Chorismate mutase, here from Treponema, is the enzyme that converts chorismate to prephenate on the way to aromatic amino acids. The site in question is mostly loops, together with a short helical stretch and a few strand residues.

The target sequence, which may be one domain of the protein: MNGKRLYCIRGAVCCENTKDSIQENVGLLCAKVFRENMISAESLVNIQFTVTPDLDALNPATALRHYDTGVDTSAVPLFCSQEPVVRNMLPKVVRLMVTAYLPEGTAVVPSYLNGAQVLRPDLGRGSSV

The starting binder, a nanobody (VHH): QLQLVESGGGLVQPGGSLRLSCEASGFIFTDYVEGWYRQAPGKQRELVAFIFSDGSAWYADSVKGRFTISRDNAKNTVYLQMNSLRPEDTAIYYCAAIKFDDDEALVYWGKGTPVTVSS

Structure prediction before any mutation:
């Protein structure tokens, strides 16, 4: 990957615990991360998800596989784990980290949607409309 | 010592209005994002709205345009003005104080105030 480096891009989205909510919100989050960072299928290395224990209706990796983000993720390794259970943790959150090759010097853009803006008050101003 | 005390809940007809208040004590109010969650019978607690110390706010799609969150930093109080209430807004409403610390959000809850919307 001449002239490219590995970057890690974070994001999060709040959901309701239903298949439809998880499907739509995880799909929108992934699509936004890919668009904002000019991600191509060939640049993707993997995507790791975490879920809070109160979200058990659908695996986020399955949600991504069945959502048209505009980027073909069918060959990309996906991994999902449960977020550590910590007293007073924020409920009903899916987090992700995308690892991808991008041009050296890229300013990566994280995404926080549907209430997850509270995780980044330095970024989370404005509407999730 | 951290305390959040909600008030203003009650019974109201569809289309009506209520104003919830939450008084905070035992912490530096401007260090926290203030919010409201609600929990309907048999459902999980859901985020309704939150407001940063500078007054910028976020709303869930289900309440956008009907609910307004505000805060009075001098009184350590957050408000939720609820207009055009619907039966599906029936829930216990919880005040929340949220502190961001190194990629973690720690949520502290009030005891809740019940809101019933029925004809």
């Amino acid at each position: 990957m001449n002239g490219k480096r590995l970057y890690c891009i974070r994001g999060a989205v709040c959901c309701e615990n239903t298949k439809d909510s998880i499907q739509e919100n995880v799909g929108l989050l992934c699509a936004k991360v890919f668009r904002e960072n000019m991600i191509s299928a060939e640049s993707l290395v993997n995507i790791q998800f975490t879920v809070t224990p109160d979200l058990d209706a659908l695996n986020p990796a399955t949600a991504l596989r069945h959502y048209d983000t505009g980027v073909d993720t069918s060959a990309v390794p996906l991994f999902c784990s449960q977020e550590p259970v910590v007293r007073n943790m924020l409920p009903k959150v899916v987090r992700l980290m995308v690892t991808a090759y991008l041009p050296e010097g890229t300013a990566v853009v994280p995404s926080y949607l549907n209430g997850a803006q509270v995780l980044r008050p330095d970024l989370g101003r404005g509407s999730s409309v | 010592q951290l305390q959040l005390v909600e008030s203003g809940g009650g019974l109201v007809q569809p289309g009506g209005s209520l104003r919830l208040s939450c008084e905070a004590s035992g912490f530096i109010f401007t260090d926290y994002v203030e919010g409201w969650y609600r929990q309907a019978p048999g459902k999980q607690r859901e985020l309704v709205a939150f407001i940063f110390s500078d007054g910028s706010a976020w709303y869930a799609d289900s309440v956008k345009g009907r609910f307004t969150i505000s805060r009075d930093n001098a009184k350590n109080t957050v408000y939720l003005q609820m207009n055009s209430l619907r039966p599906e807004d029936t829930a216990i409403y919880y005040c929340a104080a949220i502190k961001f610390d190194d990629d973690e959000a720690l949520v502290y809850w009030g005891k809740g105030t019940p809101v019933t919307v029925s004809s």

Numbering runs sequentially along each chain rather than following an antibody scheme, and every change is made in the nanobody. No binding has been measured, so the structures and outcomes are all computed predictions. Each mutant is built on and compared with the working design, the best one so far.

We begin with A105W in CDR3, where the alanine only grazes target residues N88, M89, L90 and L119. Predicted binding is diminished. The mutant cannot be placed reliably on the target, perhaps because tryptophan needs more room than this spot offers.

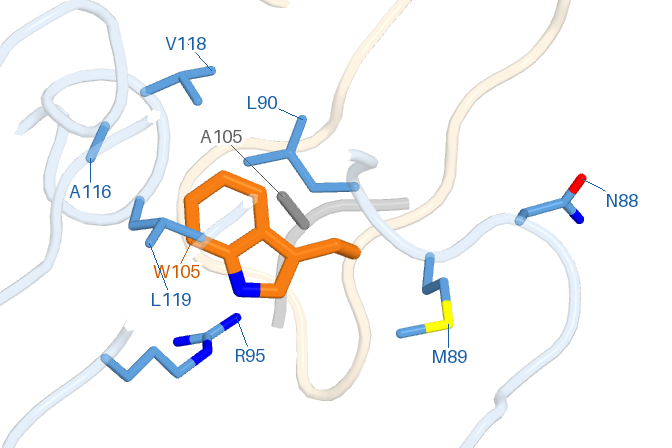
A105W laid onto the earlier pose near target N88, L90 and L119, with the old side chain gray, the new one orange and target residues blue. Only one of the repeated predictions is pictured each time, with dashes for its possible hydrogen bonds; some don't hold up in repeat predictions, and the text doesn't count them.

F50S+W58Q+L106N touches CDR2 and CDR3. The nanobody's F50 rests on target G115, Q117 and V118, its W58 on N114 and G115, and its L106 on N88. The computed call: worse. No dependable binding pose emerges. Trading hydrophobic side chains for polar ones probably costs packing, though no single change can be blamed.

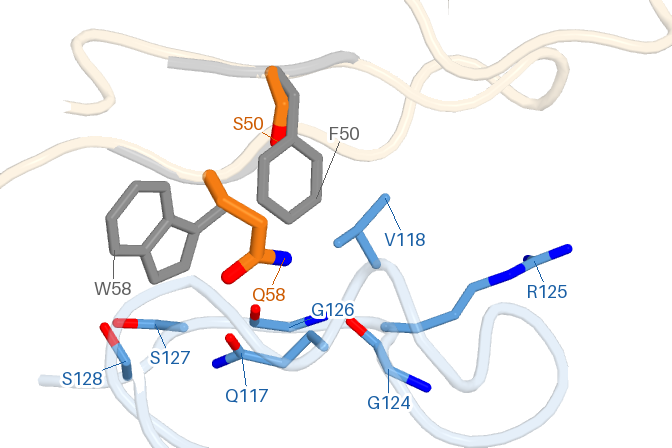
F50S and W58Q laid onto the earlier pose, with target Q117, V118 and G124 through S128.

A105I puts a branched side chain in place of the alanine that brushes target L90 and L119. Modelled affinity falls relative to the working design. The placement is uncertain, but the result suggests that even a residue smaller than tryptophan crowds this spot.

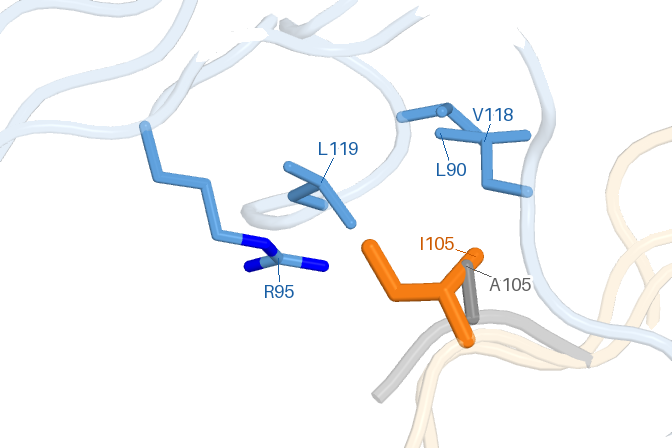
A105I laid onto the earlier pose, with target L90, R95, V118 and L119.

A105F tries a flat ring at the same lightly touching position. This mutant is expected to bind worse than the working design. It too lacks a trustworthy pose, and with three larger hydrophobic residues losing to alanine, limited space is the likely explanation.

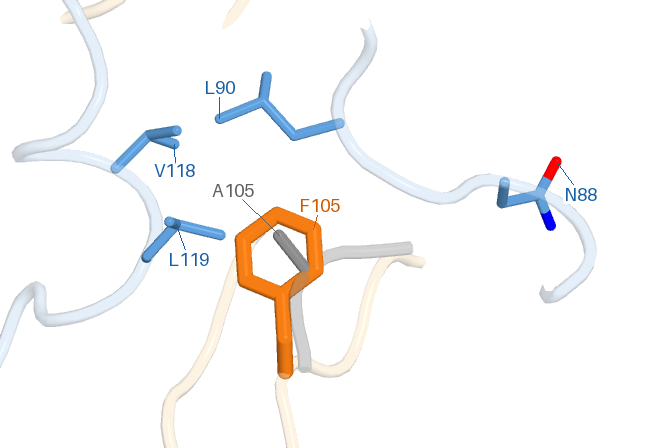
A105F with target N88, L90, V118 and L119.

Next is D54R in CDR2, where the aspartate forms a salt bridge with target R125. Predicted binding is weakened. The complex is too uncertain to read contacts from, but a positive side chain facing an arginine would plausibly turn attraction into repulsion.

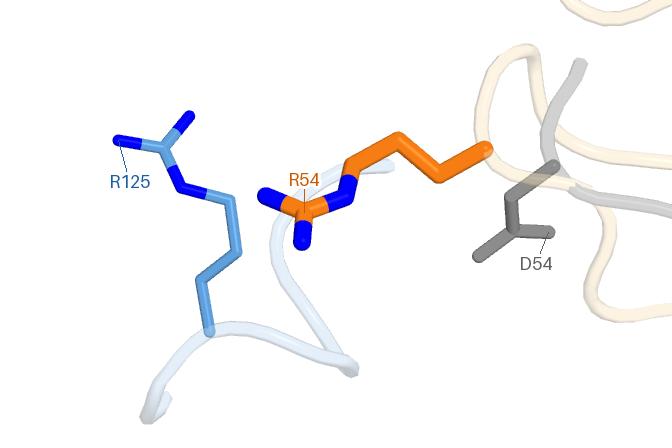
D54R with target R125.

E104F replaces a CDR3 glutamate that has no consistent contact with the target. The prediction comes out better, and this becomes the working design. The new ring only skims target R95 and L119, but its neighbours gain contacts. The nanobody's D102 forms a salt bridge with target R10, while its D103 lies against R10 and makes a backbone hydrogen bond to R95. The benefit may therefore come from how the loop settles.

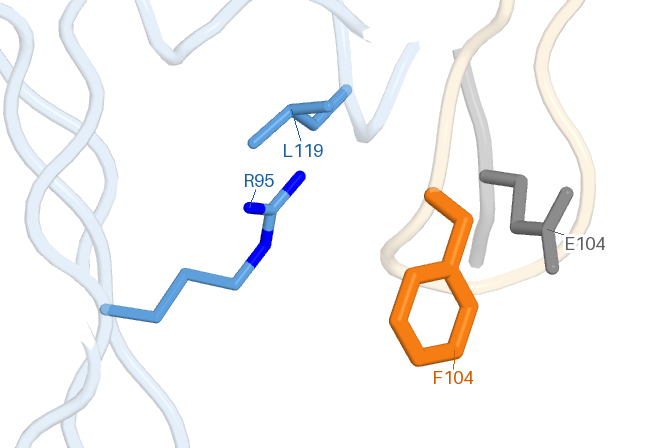
E104F with target R95 and L119.

F50G removes the CDR2 ring that covers target G115, Q117 and V118. Computed affinity falls steeply. No reliable pose remains, and the likely cause is a gap over the target's helix, perhaps with a looser backbone as well.

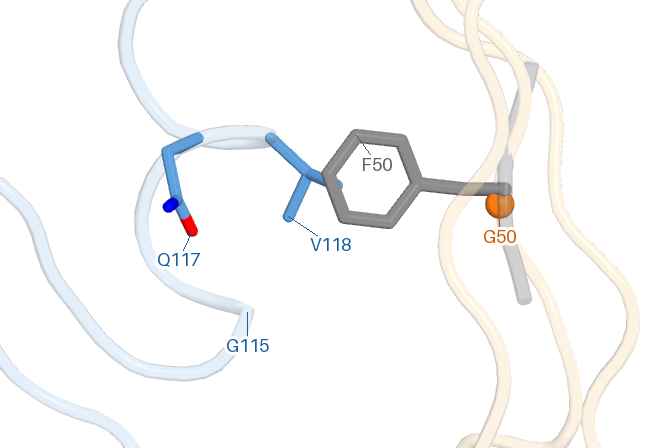
F50G with target G115, Q117 and V118.

F100E+A105V alters two CDR3 residues. In the working design, F100 leans on target P121, and A105 shares a backbone-to-backbone hydrogen bond with target L90. The pair is expected to bind far worse. With no clear pose, the cause stays open: glutamate may sit poorly against a nonpolar proline, valine may crowd the backbone pairing, or both.

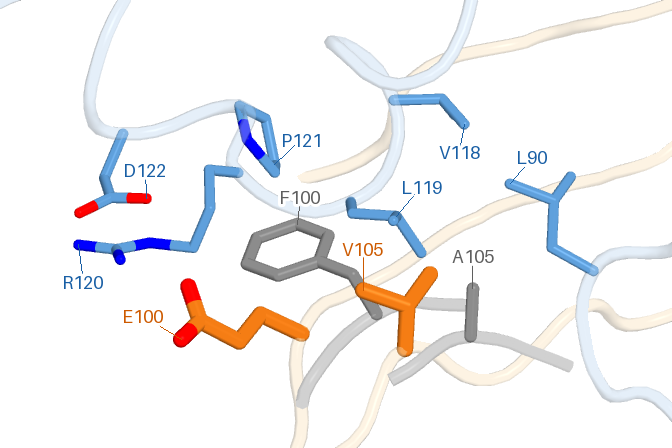
F100E and A105V with target L90 and V118 through D122.

With F50R, a long, charged side chain replaces the ring over target G115, Q117 and V118. Predicted binding is greatly diminished, and the nanobody finds no convincing placement. Since neither glycine nor arginine serves, this patch seems to need bulk that is also nonpolar.

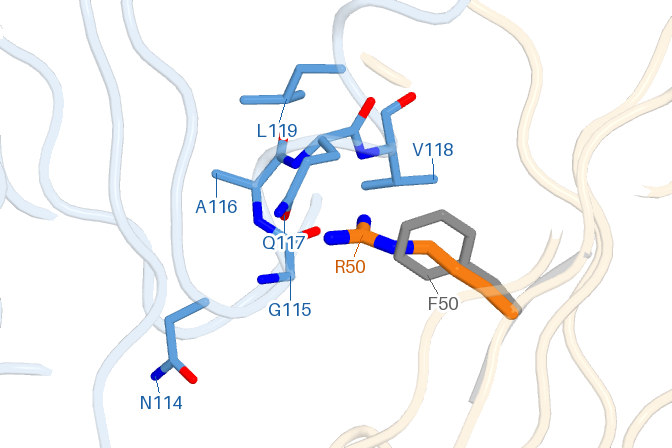
F50R laid onto the earlier pose, with target N114 through L119.

D102Y changes the CDR3 aspartate that pairs with target R10. The computed call: far worse. The tyrosine makes no lasting contact with the target, so the salt bridge appears to be lost with nothing in return.

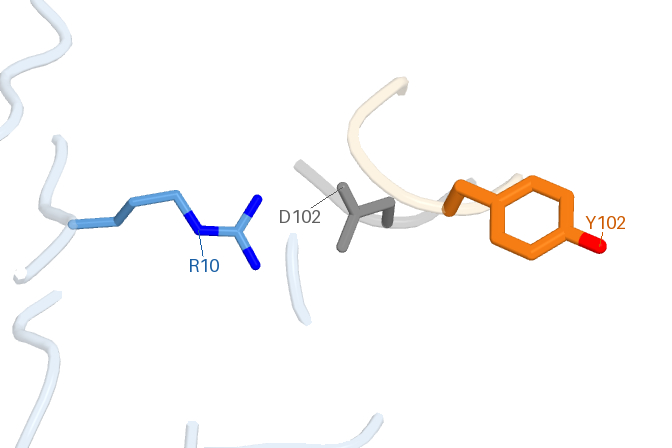
D102Y with target R10.

D103F moves one position along. This aspartate lies against target R10 and Y112, hydrogen bonds to Y112, and holds R95 through both a salt bridge and a backbone hydrogen bond. Modelled affinity drops sharply. Phenylalanine keeps the backbone bond and the R10 packing but loses the salt bridge and the hold on Y112, and the nanobody's F52 comes off target V118. Packing apparently cannot stand in for a carboxylate in this basic patch.

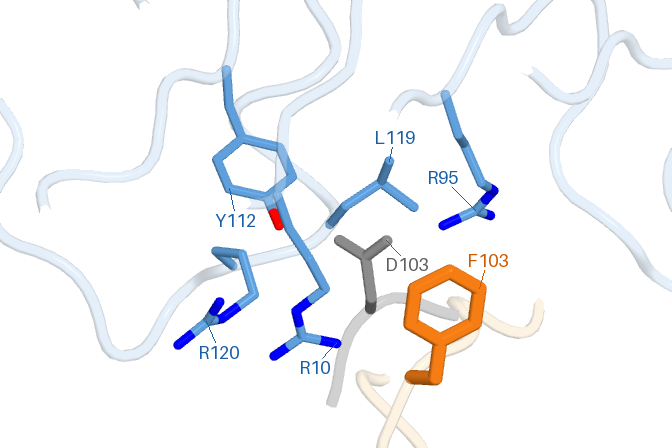
D103F with target R10, R95, Y112, L119 and R120.

D103L swaps the same aspartate, the partner of target R10, R95 and Y112, for an aliphatic residue. It is predicted to bind worse than the working design. At this position only the backbone bond to R95 survives, and the nanobody's F52 again leaves target V118. Both replacements point to the value of the acid, though the contacts do not explain why leucine costs less than phenylalanine.

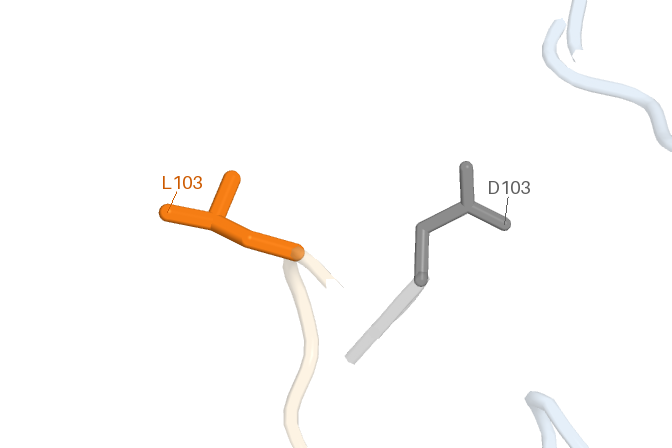
D103L with the old binder laid onto the new pose and no target residue close enough to draw.

Now consider F52L in CDR2, where the ring touches target Q117, V118 and P121. Predicted binding is enhanced, and the change joins E104F in the working design. Leucine sits against target P121 and R125, while the nanobody's V33 shifts from V118 to P121. In the framework, Q44 gains a hydrogen bond to the backbone of target C15 and contact with E16, R45 loses its backbone bond to target K92, and E46 is no longer near the like charge of target E16. The smaller side chain may let the whole nanobody seat itself more comfortably.

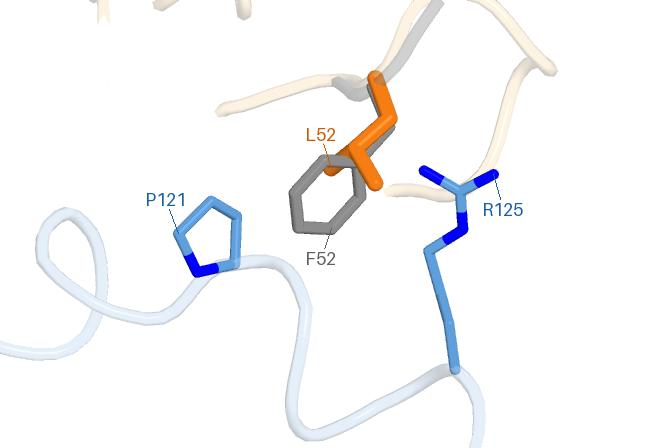
F52L with the old binder laid onto the new pose, beside target P121 and R125.

W58F trims the CDR2 aromatic that now rests on target Q117. Computed affinity falls a long way. Phenylalanine still reaches Q117, but the nanobody's Q44 loses its bond to target C15. The larger ring may help set the binding angle, although these small contact differences hardly account for so large a drop.

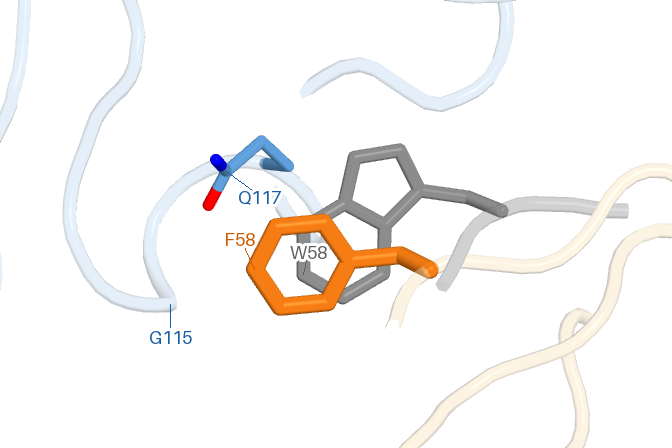
W58F with target G115 and Q117.

I28T+W58F+F100H spans all three CDRs. The nanobody's I28 has no regular target contact, its W58 lies on Q117, and its F100 on P121. The combination is expected to bind better, and all three changes are carried forward. T28 still makes no steady contact, and F58 stays on Q117. H100 fits against target L119 and P121 and hydrogen bonds to the backbone of V118, while the nanobody's D103 picks up a salt bridge with R95. Histidine is a plausible contributor, given how W58F fares alone, but its effect is not separated from that of I28T.

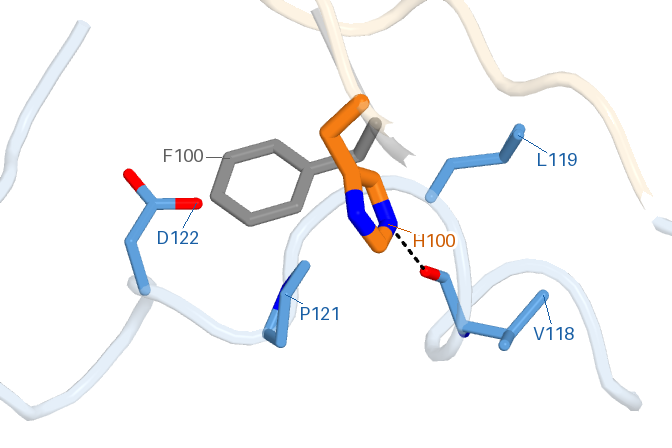
F100H with target V118, L119, P121 and D122.

F58W+H100L restores the tryptophan over target Q117 and replaces the histidine that engages V118, L119 and P121. Predicted binding is enhanced, making this the working design. W58 keeps the Q117 contact, and L100 nestles against L119 and P121 without the hydrogen bond. The nanobody's A105 regains its backbone pairing with target L90, while its V33 leaves P121 and its D103 loses the R10 packing and the R95 salt bridge. Histidine's hydrogen bond thus seems dispensable, but the gain could come from either change.

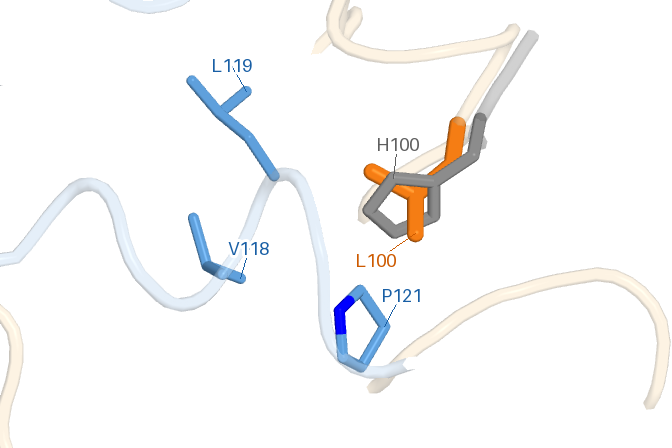
H100L with target V118, L119 and P121.

That mutant is the best overall. It differs from the start by I28T+F52L+F100L+E104F, is predicted to bind far better, and has a confidently modelled interface.

Its sequence: QLQLVESGGGLVQPGGSLRLSCEASGFTFTDYVEGWYRQAPGKQRELVAFILSDGSAWYADSVKGRFTISRDNAKNTVYLQMNSLRPEDTAIYYCAAIKLDDDFALVYWGKGTPVTVSS

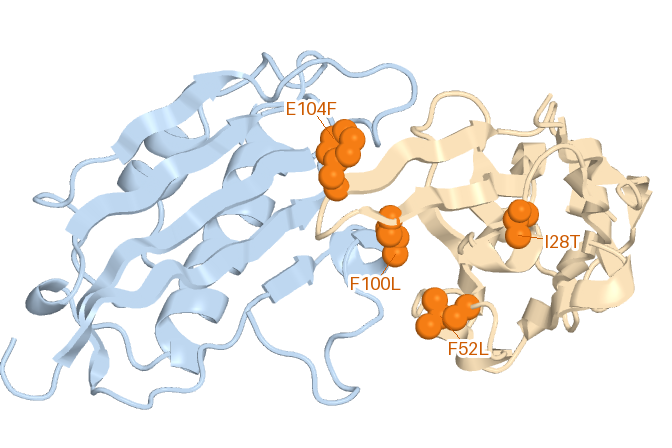
The whole final complex, with the target pale blue, the binder pale orange and the side chains that differ from the start as orange spheres.

Against this target, the predictions favor a nonpolar cover over the stretch from Q117 to P121, supplied by the nanobody's F50, L52, W58, I98 and L100. Position 50 does best with phenylalanine among the residues tried, while 52 prefers leucine to phenylalanine. Tryptophan beats phenylalanine at 58 when that is the only difference. At 100, both histidine and leucine reach target L119 and P121 in improved designs.

Around that cover, the predictions favor acids facing the target's arginines: D54 for R125, and D102 and D103 for the patch formed by R10, R95 and Y112. They also favor a CDR3 that runs close along the target's loop, with A105 and V107 bonding backbone to backbone with L90 and N88. Position 104 prefers phenylalanine to glutamate, and in the final model the ring rests on target V86 and M89. The changes to avoid are enlarging A105, stripping or charging the side chain at 50, reversing the charge at 54, and trading the aspartate at 102 or 103 for an aromatic or hydrophobic residue.